# An antibody Fv against a Pseudoalteromonas ABM domain

Our target is an ABM domain-containing protein from Pseudoalteromonas: MSTNYVEIATFKLANGVTEADFLEQNEHFMAYIKAQPGLLYRSVSKHADSGVYTDLVYWNTLDDAKRVQAAFEHEPVCQQFAALIDKDSLSLALTEVVAQTPCSE

Our starting binder is an antibody Fv: VH: EVQLVESGGGLVQPDGSLRLSCAVSGYNLLELSRMNWIRQTPGKGLEWVASVLDIGITNYNPSVKGRITISRDGSKNTFYLQMNSLRAEDTAVYYCAKFTYIYYFRMSAVWGQGTLVTVSS VL: DIQLTQSPSSLSASVGDRVTITCRASKSLRGYGYNFLNWYQQKPGRAPKLLIYAASSLQSGVPSRFSGSGSGTDFTLTISSLQPEDFATYYCQQYRSSSWTFGQGTKVEIK

In silico complex, binder last:
């Protein structure tokens, strides 16, 4: 089996950004990321008490993940999404998937 | 603890060629990075020459376009700068620098100590 | 090509002085809430060291007396209380485009 990777981001929203604002921009970002080669799955969840969001993105290959990370350098939809995040709260990890349930559609 | 060591500098005649190497230790393949060559002269200060992203995207300063190629040997974590048709204005200290990004939220940079290239007849 | 012009080219100051260096870009460095400008410190015989990224974000391990400000085309590096170890040349650099450019540098000498 080829090695899959999961990108794990945790963050709070920037000052003055509401969840409604975030979810609206997330729809634009979702449309972008769904079109990218190698996307397997994405979810964004929230821990209600702390207001911390977790963005999980599963990628087919390491290069697929890095290509989208690099897109933040120039793609407006990526930069617009990132601008809603409190940069001081961001934790990002890219890890190798060593076990998972079978992916089915 | 990333460390960069440049090598391959020296004296070369005009219109000659030279290949610089940047050996990288402590490289983290799970982070997005951009490897850069940046040169410095007393008259021009710091000038960006070329870069390559982990995913193979390259960019070049227009002033060196067509004469300079950046490349990578992933198996050895070594980056190269091939310089052809060298001119006196290419005389500089050449730095290798690794920039690591997180969505442009955070940035870190590590530079080597530089290698001198002298182009004179 | 985005050109960066620093001012002044050099300055002399005493320990404890507030030092201000400006960087002007020929085109806006702003993109969707960010300004794509770095500040570096370079001491003689050494490689440059990143002080500030995104115009105002202080790199880890850099003393809080350093700060960056500005937006669009006009940017400022400030040293609130100059220390003896701050003798160096300072550079701004833009990464708004994939073709990076540096300012010409500002040499800070301590009396």
């Amino acid at each position: 089996m080829s090695t899959n990777y999961v990108e794990i981001a945790t963050f709070k929203l920037a000052n003055g950004v509401t969840e409604a604002d975030f979810l609206e921009q997330n729809e634009h970002f979702m449309a972008y990321i769904k079109a990218q080669p190698g996307l397997l799955y994405r979810s964004v969840s929230k821990h209600a008490d702390s207001g911390v969001y977790t963005d999980l993105v599963y990628w087919n290959t390491l290069d697929d993940a890095k290509r989208v990370q690099a897109a933040f350098e120039h793609e407006p939809v990526c930069q617009q999404f990132a601008a809603l995040i409190d940069k001081d709260s961001l934790s990002l990890a890219l890890t190798e998937v060593v076990a998972q349930t079978p992916c089915s559609e | 603890e990333v460390q960069l060591v440049e090598s391959g500098g020296g004296l070369v005649q005009p219109d000659g060629s030279l290949r610089l190497s940047c050996a990288v230790s402590g490289y983290n393949l799970l982070e997005l990075s951009r490897m850069n060559w940046i040169r410095q002269t007393p008259g021009k200060g710091l000038e960006w020459v070329a870069s390559v992203l982990d995913i193979g995207i390259t960019n070049y300063n227009p002033s060196v376009k067509g004469r300079i190629t950046i490349s990578r040997d992933g198996s050895k974590n070594t980056f190269y700068l091939q310089m052809n048709s060298l001119r006196a204005e290419d005389t500089a200290v050449y730095y290798c620098a690794k920039f690591t990004y997180i969505y442009y939220f955070r940035m870190s940079a590590v530079w080597g100590q530089g290698t001198l290239v002298t182009v004179s007849s | 090509d985005i050109q960066l012009t620093q001012s002044p080219s050099s300055l002399s100051a005493s320990v404890g002085d507030r030092v201000t260096i400006t960087c002007r870009a020929s085109k806006s460095l702003r993109g969707y809430g960010y300004n794509f400008l770095n500040w570096y410190q370079q001491k003689p015989g050494r490689a440059p060291k990143l002080l500030i990224y995104a115009a105002s974000s202080l790199q880890s391990g850099v003393p809080s007396r350093f700060s960056g400000s500005g937006s669009g085309t006009d940017f400022t590096l400030t040293i609130s209380s100059l220390q003896p170890e701050d003798f160096a040349t300072y550079y701004c650099q833009q990464y708004r485009s994939s073709s990076w450019t540096f300012g010409q540098g500002t040499k800070v000498e301590i009396k």

The site runs along the target's helices from L62 to K87 and onto neighbouring loop and strand residues, including Y5, L90 and L92. Numbering is sequential along each chain; binder residues carry VH or VL, and all others are the target's. Every structure and outcome here comes from prediction, so real binding may differ.

We compare each mutant with the best design so far, which we call the reference.

## The VH loops around K66 and L90

We begin with VH L29E/M107F. VH L29 hydrogen-bonds to K66 through its backbone, while VH M107 has no lasting contact with the target. When we assess binding, this mutant is predicted to bind more strongly than the start, and it becomes the reference. The backbone bond survives, VH F107 stays off the target, and VH Y103 shifts toward L90. An acid may suit the positive surroundings of K66, but we cannot credit either swap alone.

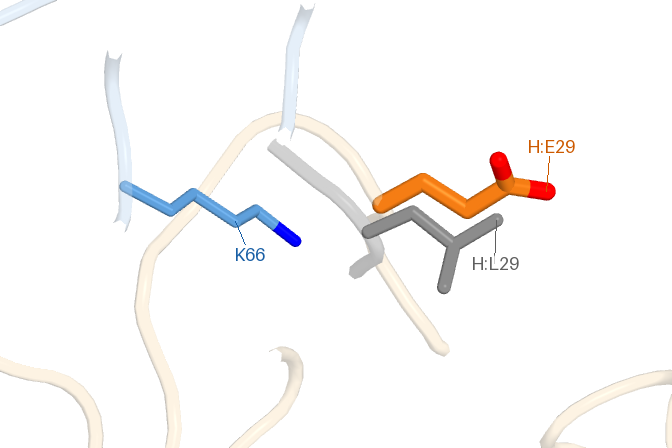
VH L29E beside target K66, with the old side chain gray, the new one orange and target residues blue. Each close-up shows one of several predicted models, with close polar atoms joined by dashes; some don't hold up in repeat predictions, and the text doesn't count them.

Next is VH Y104F, where the tyrosine rests against F72, E73 and Q79. The prediction suggests unchanged binding, so the reference stays. Phenylalanine settles against Q79 and A82, and the hydroxyl appears dispensable.

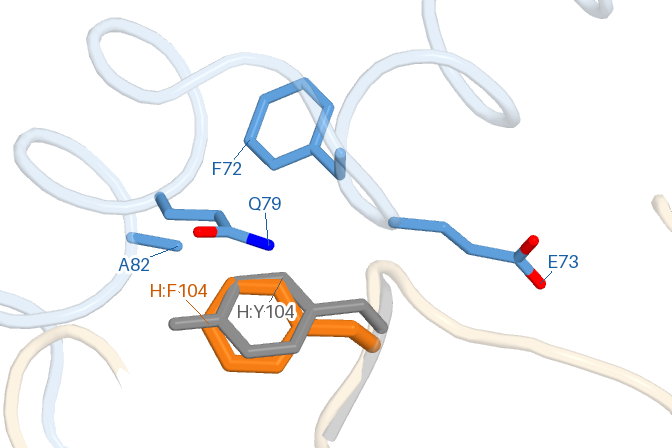
VH Y104F with target F72, E73, Q79 and A82.

VH R106L replaces an arginine that hydrogen-bonds to the backbone of L90. The modelled grip is far tighter, and we carry this swap forward. Leucine makes no steady contact itself, but VH Y103 gains A82 and L92, and VH Y104 gains A82. Perhaps a nonpolar residue here seats the loop better, outweighing the lost bond.

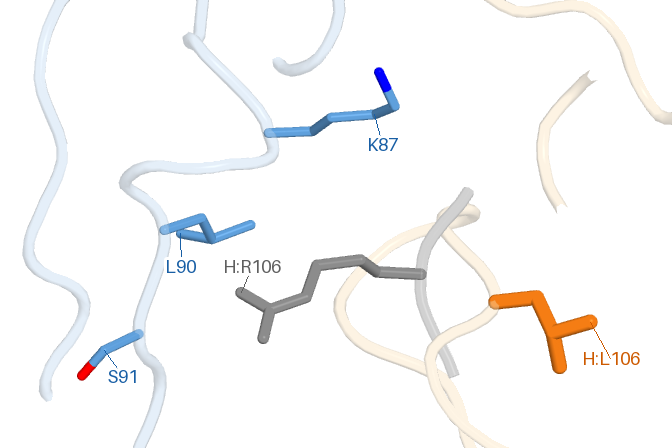
VH R106L with target K87, L90 and S91.

## The helical face and its edges

In VH I55S with VL Y32F, we change an isoleucine lying against K66 and R67 and a tyrosine against Q79 and Q80. This mutant is predicted to bind less strongly than the reference. Serine loses hold of the target, and phenylalanine keeps only Q79. Either loss could be responsible.

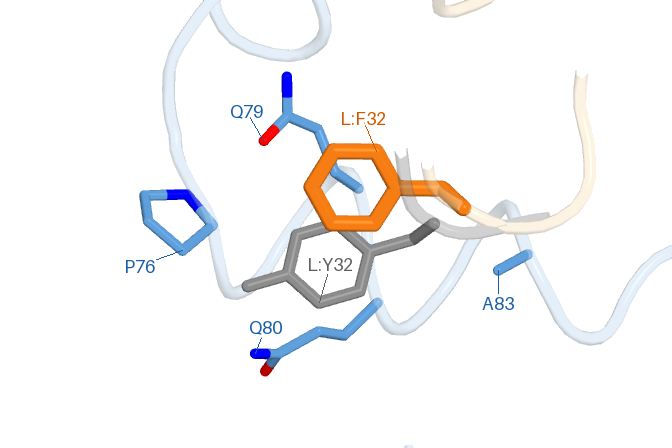
VL Y32F with target P76, Q79, Q80 and A83.

Now take VH L30V/L32I. The first leucine nestles against Y5 and L62, the second against Q69 and A70. The calculation points to much poorer binding. Valine only grazes its neighbours, while isoleucine trades A70 for K66. Both newcomers branch close to the backbone and may fit less well than leucine, though we cannot separate their effects.

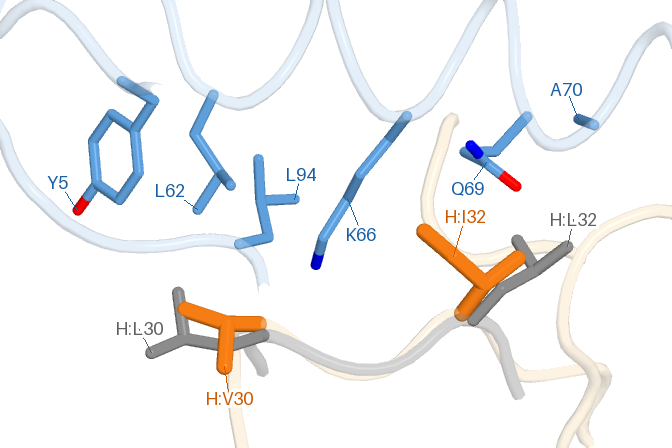
VH L30V/L32I with target Y5, L62, K66, Q69, A70 and L94.

We then pair VH L53A with VL Y34Q. The leucine brushes A70 and E73, and the tyrosine leans on K87. The predicted grip is looser. Alanine falls out of reach and glutamine only skims K87, so lost packing at either place is a plausible cause.

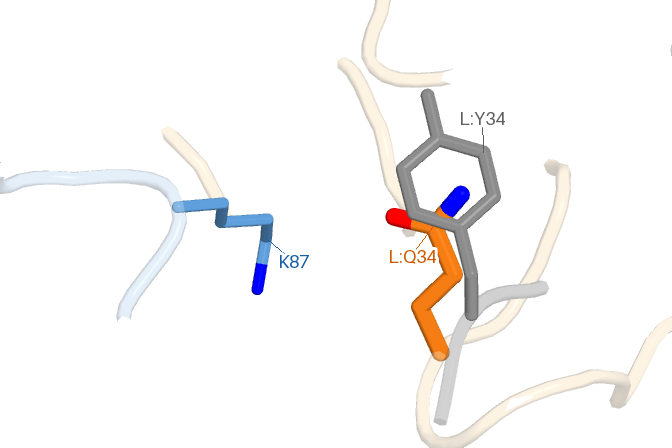
VL Y34Q beside target K87.

## The hydrophobic patch and its K87 rim

VH Y103F/Y104F removes both hydroxyls. VH Y103 sits among F72, A82, I85, L90 and L92, while VH Y104 meets F72, Q79 and A82. We get a mutant predicted to bind about as strongly as the reference, which we keep. VH F103 retains the same partners, and VH F104 holds Q79 and A82. The rings seem to do the work.

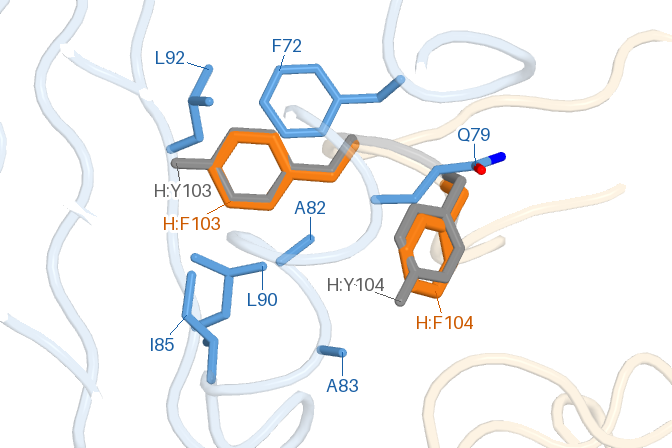
VH Y103F/Y104F with target F72, Q79, A82, A83, I85, L90 and L92.

VL A54Q enlarges a residue that just brushes K87. Modelling suggests poorer binding. Glutamine still only brushes K87, and the contacts offer no clear explanation.

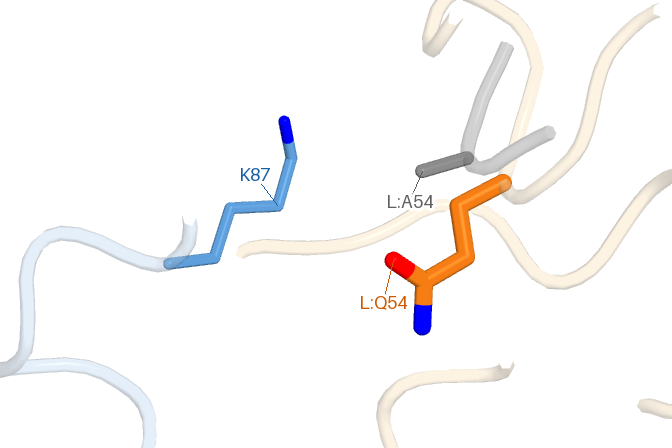
VL A54Q beside target K87.

VH Y103V puts a small, branched side chain in place of the ring lying between F72 and L92. The computed grip is far looser. Valine keeps L90 and L92 but loses F72, A82 and I85, and VH F105 also lets go of A82. Being hydrophobic is apparently insufficient: the side chain must span the patch, as tyrosine and phenylalanine do.

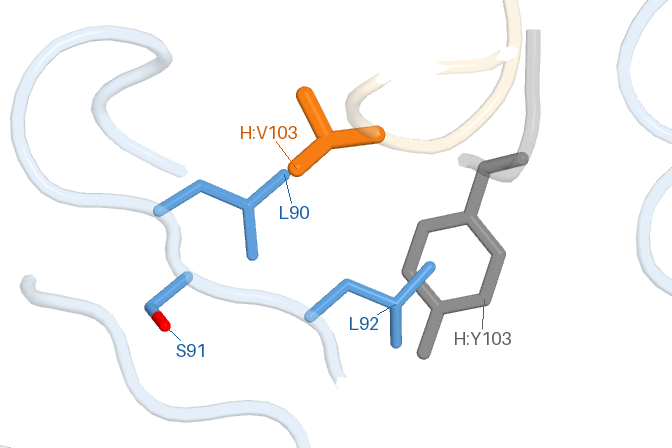
VH Y103V with target L90, S91 and L92, the old binder laid onto the new pose.

## Around Q79 and E73

VL Y32E/S57K introduces opposite charges. The tyrosine lies against Q79 and Q80, and the serine lightly touches K87 and D88. This mutant is expected to bind less strongly than the reference. Glutamate keeps both glutamine contacts, and lysine forms a salt bridge with D88. An exposed salt bridge may be worth less than the lost ring, although either swap could be at fault.

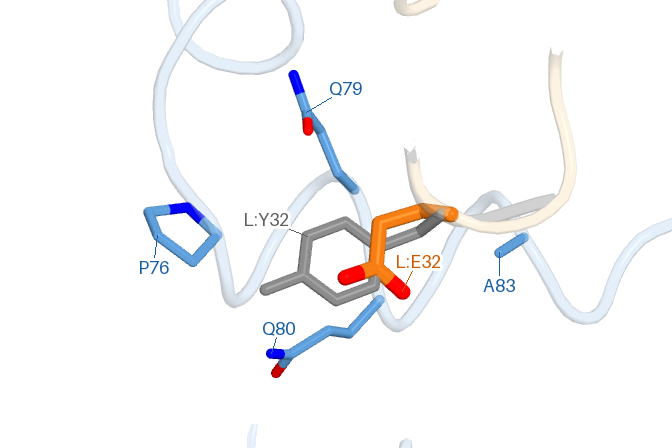
VL Y32E with target P76, Q79, Q80 and A83.

With VH Y104T we return to the ring against F72, Q79 and A82. The prediction indicates poorer binding. Threonine keeps F72 and Q79, but both it and VH Y103 lose A82. Since phenylalanine is tolerated, the missing ring is the likely reason.

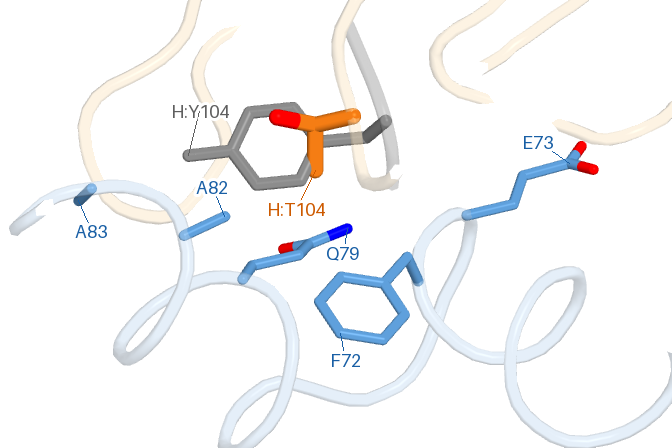
VH Y104T with target F72, E73, Q79, A82 and A83.

VH R34K/I55Q changes the arginine salt-bridged to E73 and the isoleucine against K66 and R67. The modelled grip is about the same, and the reference stands. Lysine preserves the bridge, and glutamine keeps both neighbours, which serine did not. Charge may be what counts at the first position, and reach at the second.

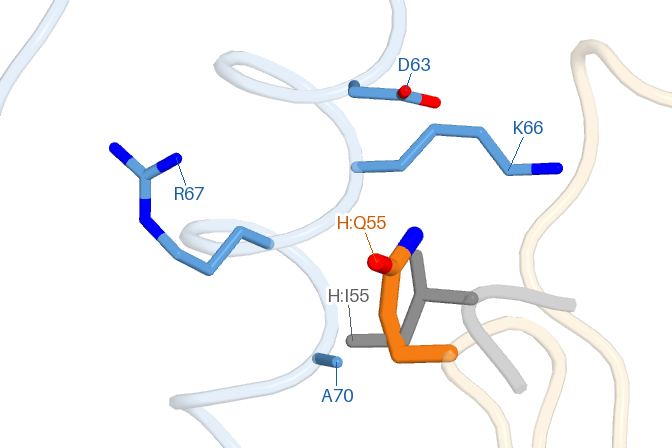
VH I55Q with target D63, K66, R67 and A70.

## The VH CDR3 loop and its neighbours

VH Y101I replaces a tyrosine that only grazes E73. The mutant is predicted to bind more strongly, and it becomes the reference. Isoleucine also just grazes E73, while VH L32 gains contact with K66. The benefit may be indirect, since the local contacts do not explain it.

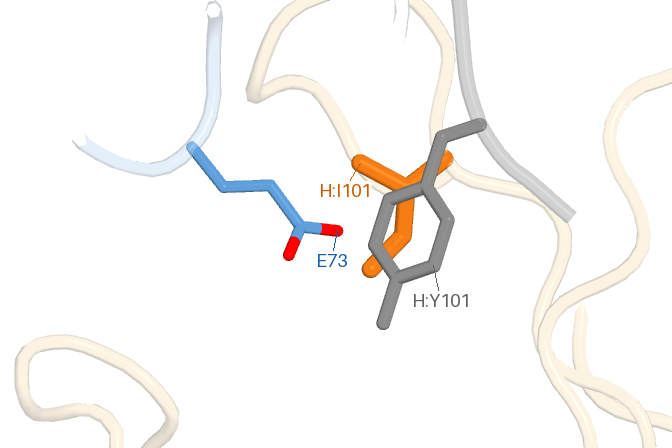
VH Y101I beside target E73.

VH L30I/I101N alters the leucine against Y5 and L62, together with that isoleucine near E73. The calculation suggests much poorer binding. VH I30 keeps its partners and adds L94, while VH N101 loses touch with the target. The reference's hydrogen bonds from VH Y104 to the A83 backbone and from VL Y32 to Q79 disappear. A polar residue may unsettle the loop, but the swap at VH 30 could also be responsible.

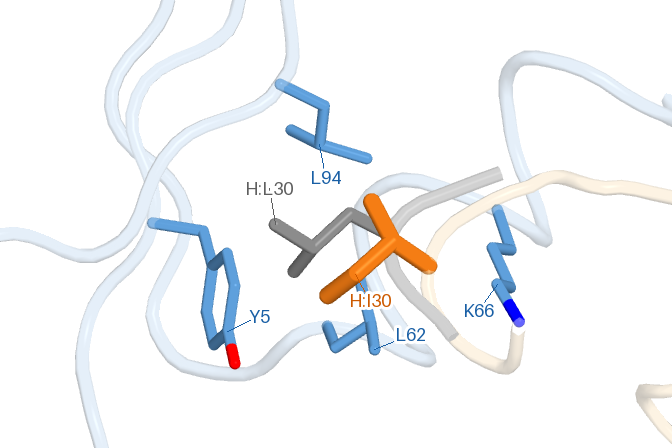
VH L30I with target Y5, L62, K66 and L94.

VH L106E places an acid where leucine makes no lasting target contact. The predicted grip is far looser. Glutamate makes none either, yet those same bonds to A83 and Q79 vanish. Leucine now outperforms both arginine and glutamate, suggesting that the loop sits best without a charge here.

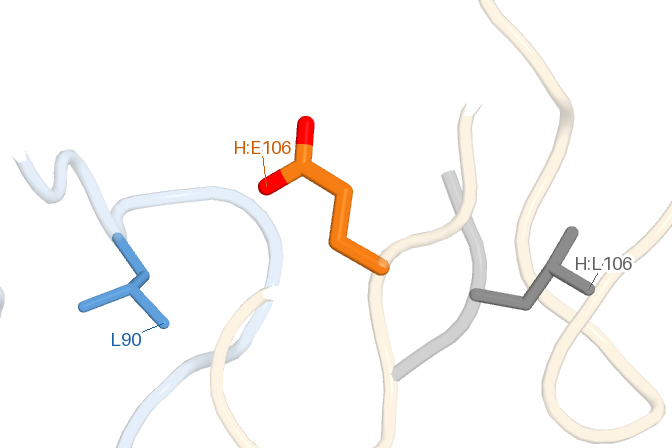
VH L106E near target L90.

In VH Y103F/Y104M, the first tyrosine spans the hydrophobic patch, while the second meets Q79 and A82 and bonds to the A83 backbone. This mutant is predicted to bind far less strongly than the reference. VH F103 keeps its partners and adds A9; methionine touches Q79, A82 and A83 without the hydrogen bond. Because two phenylalanines were tolerated in an earlier reference, losing the ring at VH 104 is the likelier cause.

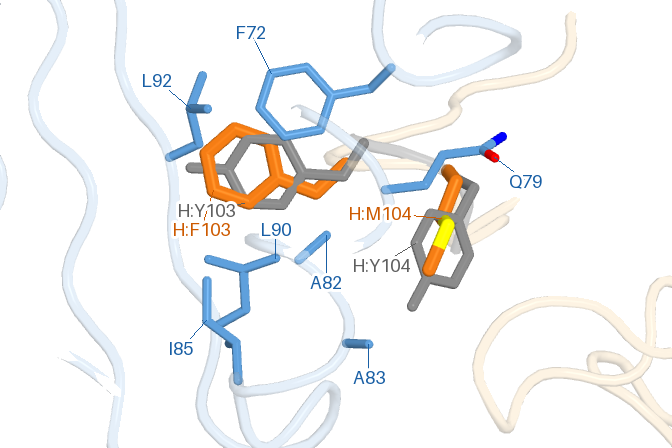
VH Y103F/Y104M with target F72, Q79, A82, A83, I85, L90 and L92.

## What the target wants

Our best design carries VH L29E/Y101I/R106L/M107F, leaves VL unchanged, and is predicted to bind far better than the start: VH: EVQLVESGGGLVQPDGSLRLSCAVSGYNELELSRMNWIRQTPGKGLEWVASVLDIGITNYNPSVKGRITISRDGSKNTFYLQMNSLRAEDTAVYYCAKFTIIYYFLFSAVWGQGTLVTVSS VL: DIQLTQSPSSLSASVGDRVTITCRASKSLRGYGYNFLNWYQQKPGRAPKLLIYAASSLQSGVPSRFSGSGSGTDFTLTISSLQPEDFATYYCQQYRSSSWTFGQGTKVEIK

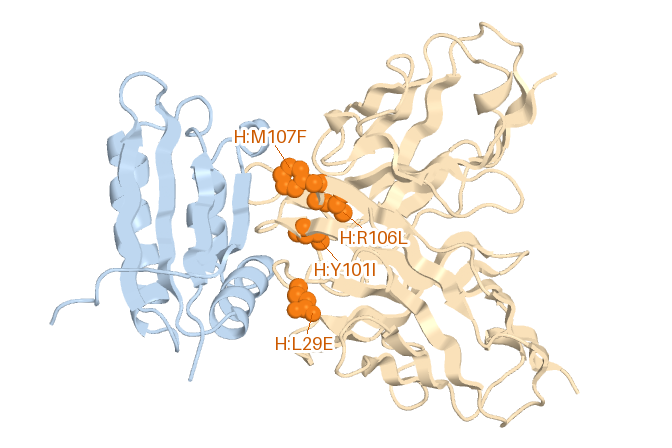
The final complex, with the target pale blue, the binder pale orange and side chains that differ from the start as orange spheres.

The predictions favor aromatic rings, tyrosine or phenylalanine, at VH 103 and VH 104, covering the patch from F72 and Q79 to L92. VH I102 and VH F105 complete that packing, though neither was varied. Behind them, leucine at VH 106 and isoleucine at VH 101 are preferred despite little direct contact.

Around the edges, the evidence comes mostly from paired swaps. It favors leucines at VH 30 and VH 32, a positive charge at VH 34 facing E73, enough length at VH 55 to reach K66 and R67, and tyrosines at VL 32 and VL 34. VH E29 and VH F107 are supported only as a pair.

The same predictions advise against replacing the central rings with nonaromatic side chains, putting either charge at VH 106, or enlarging VL A54 to glutamine.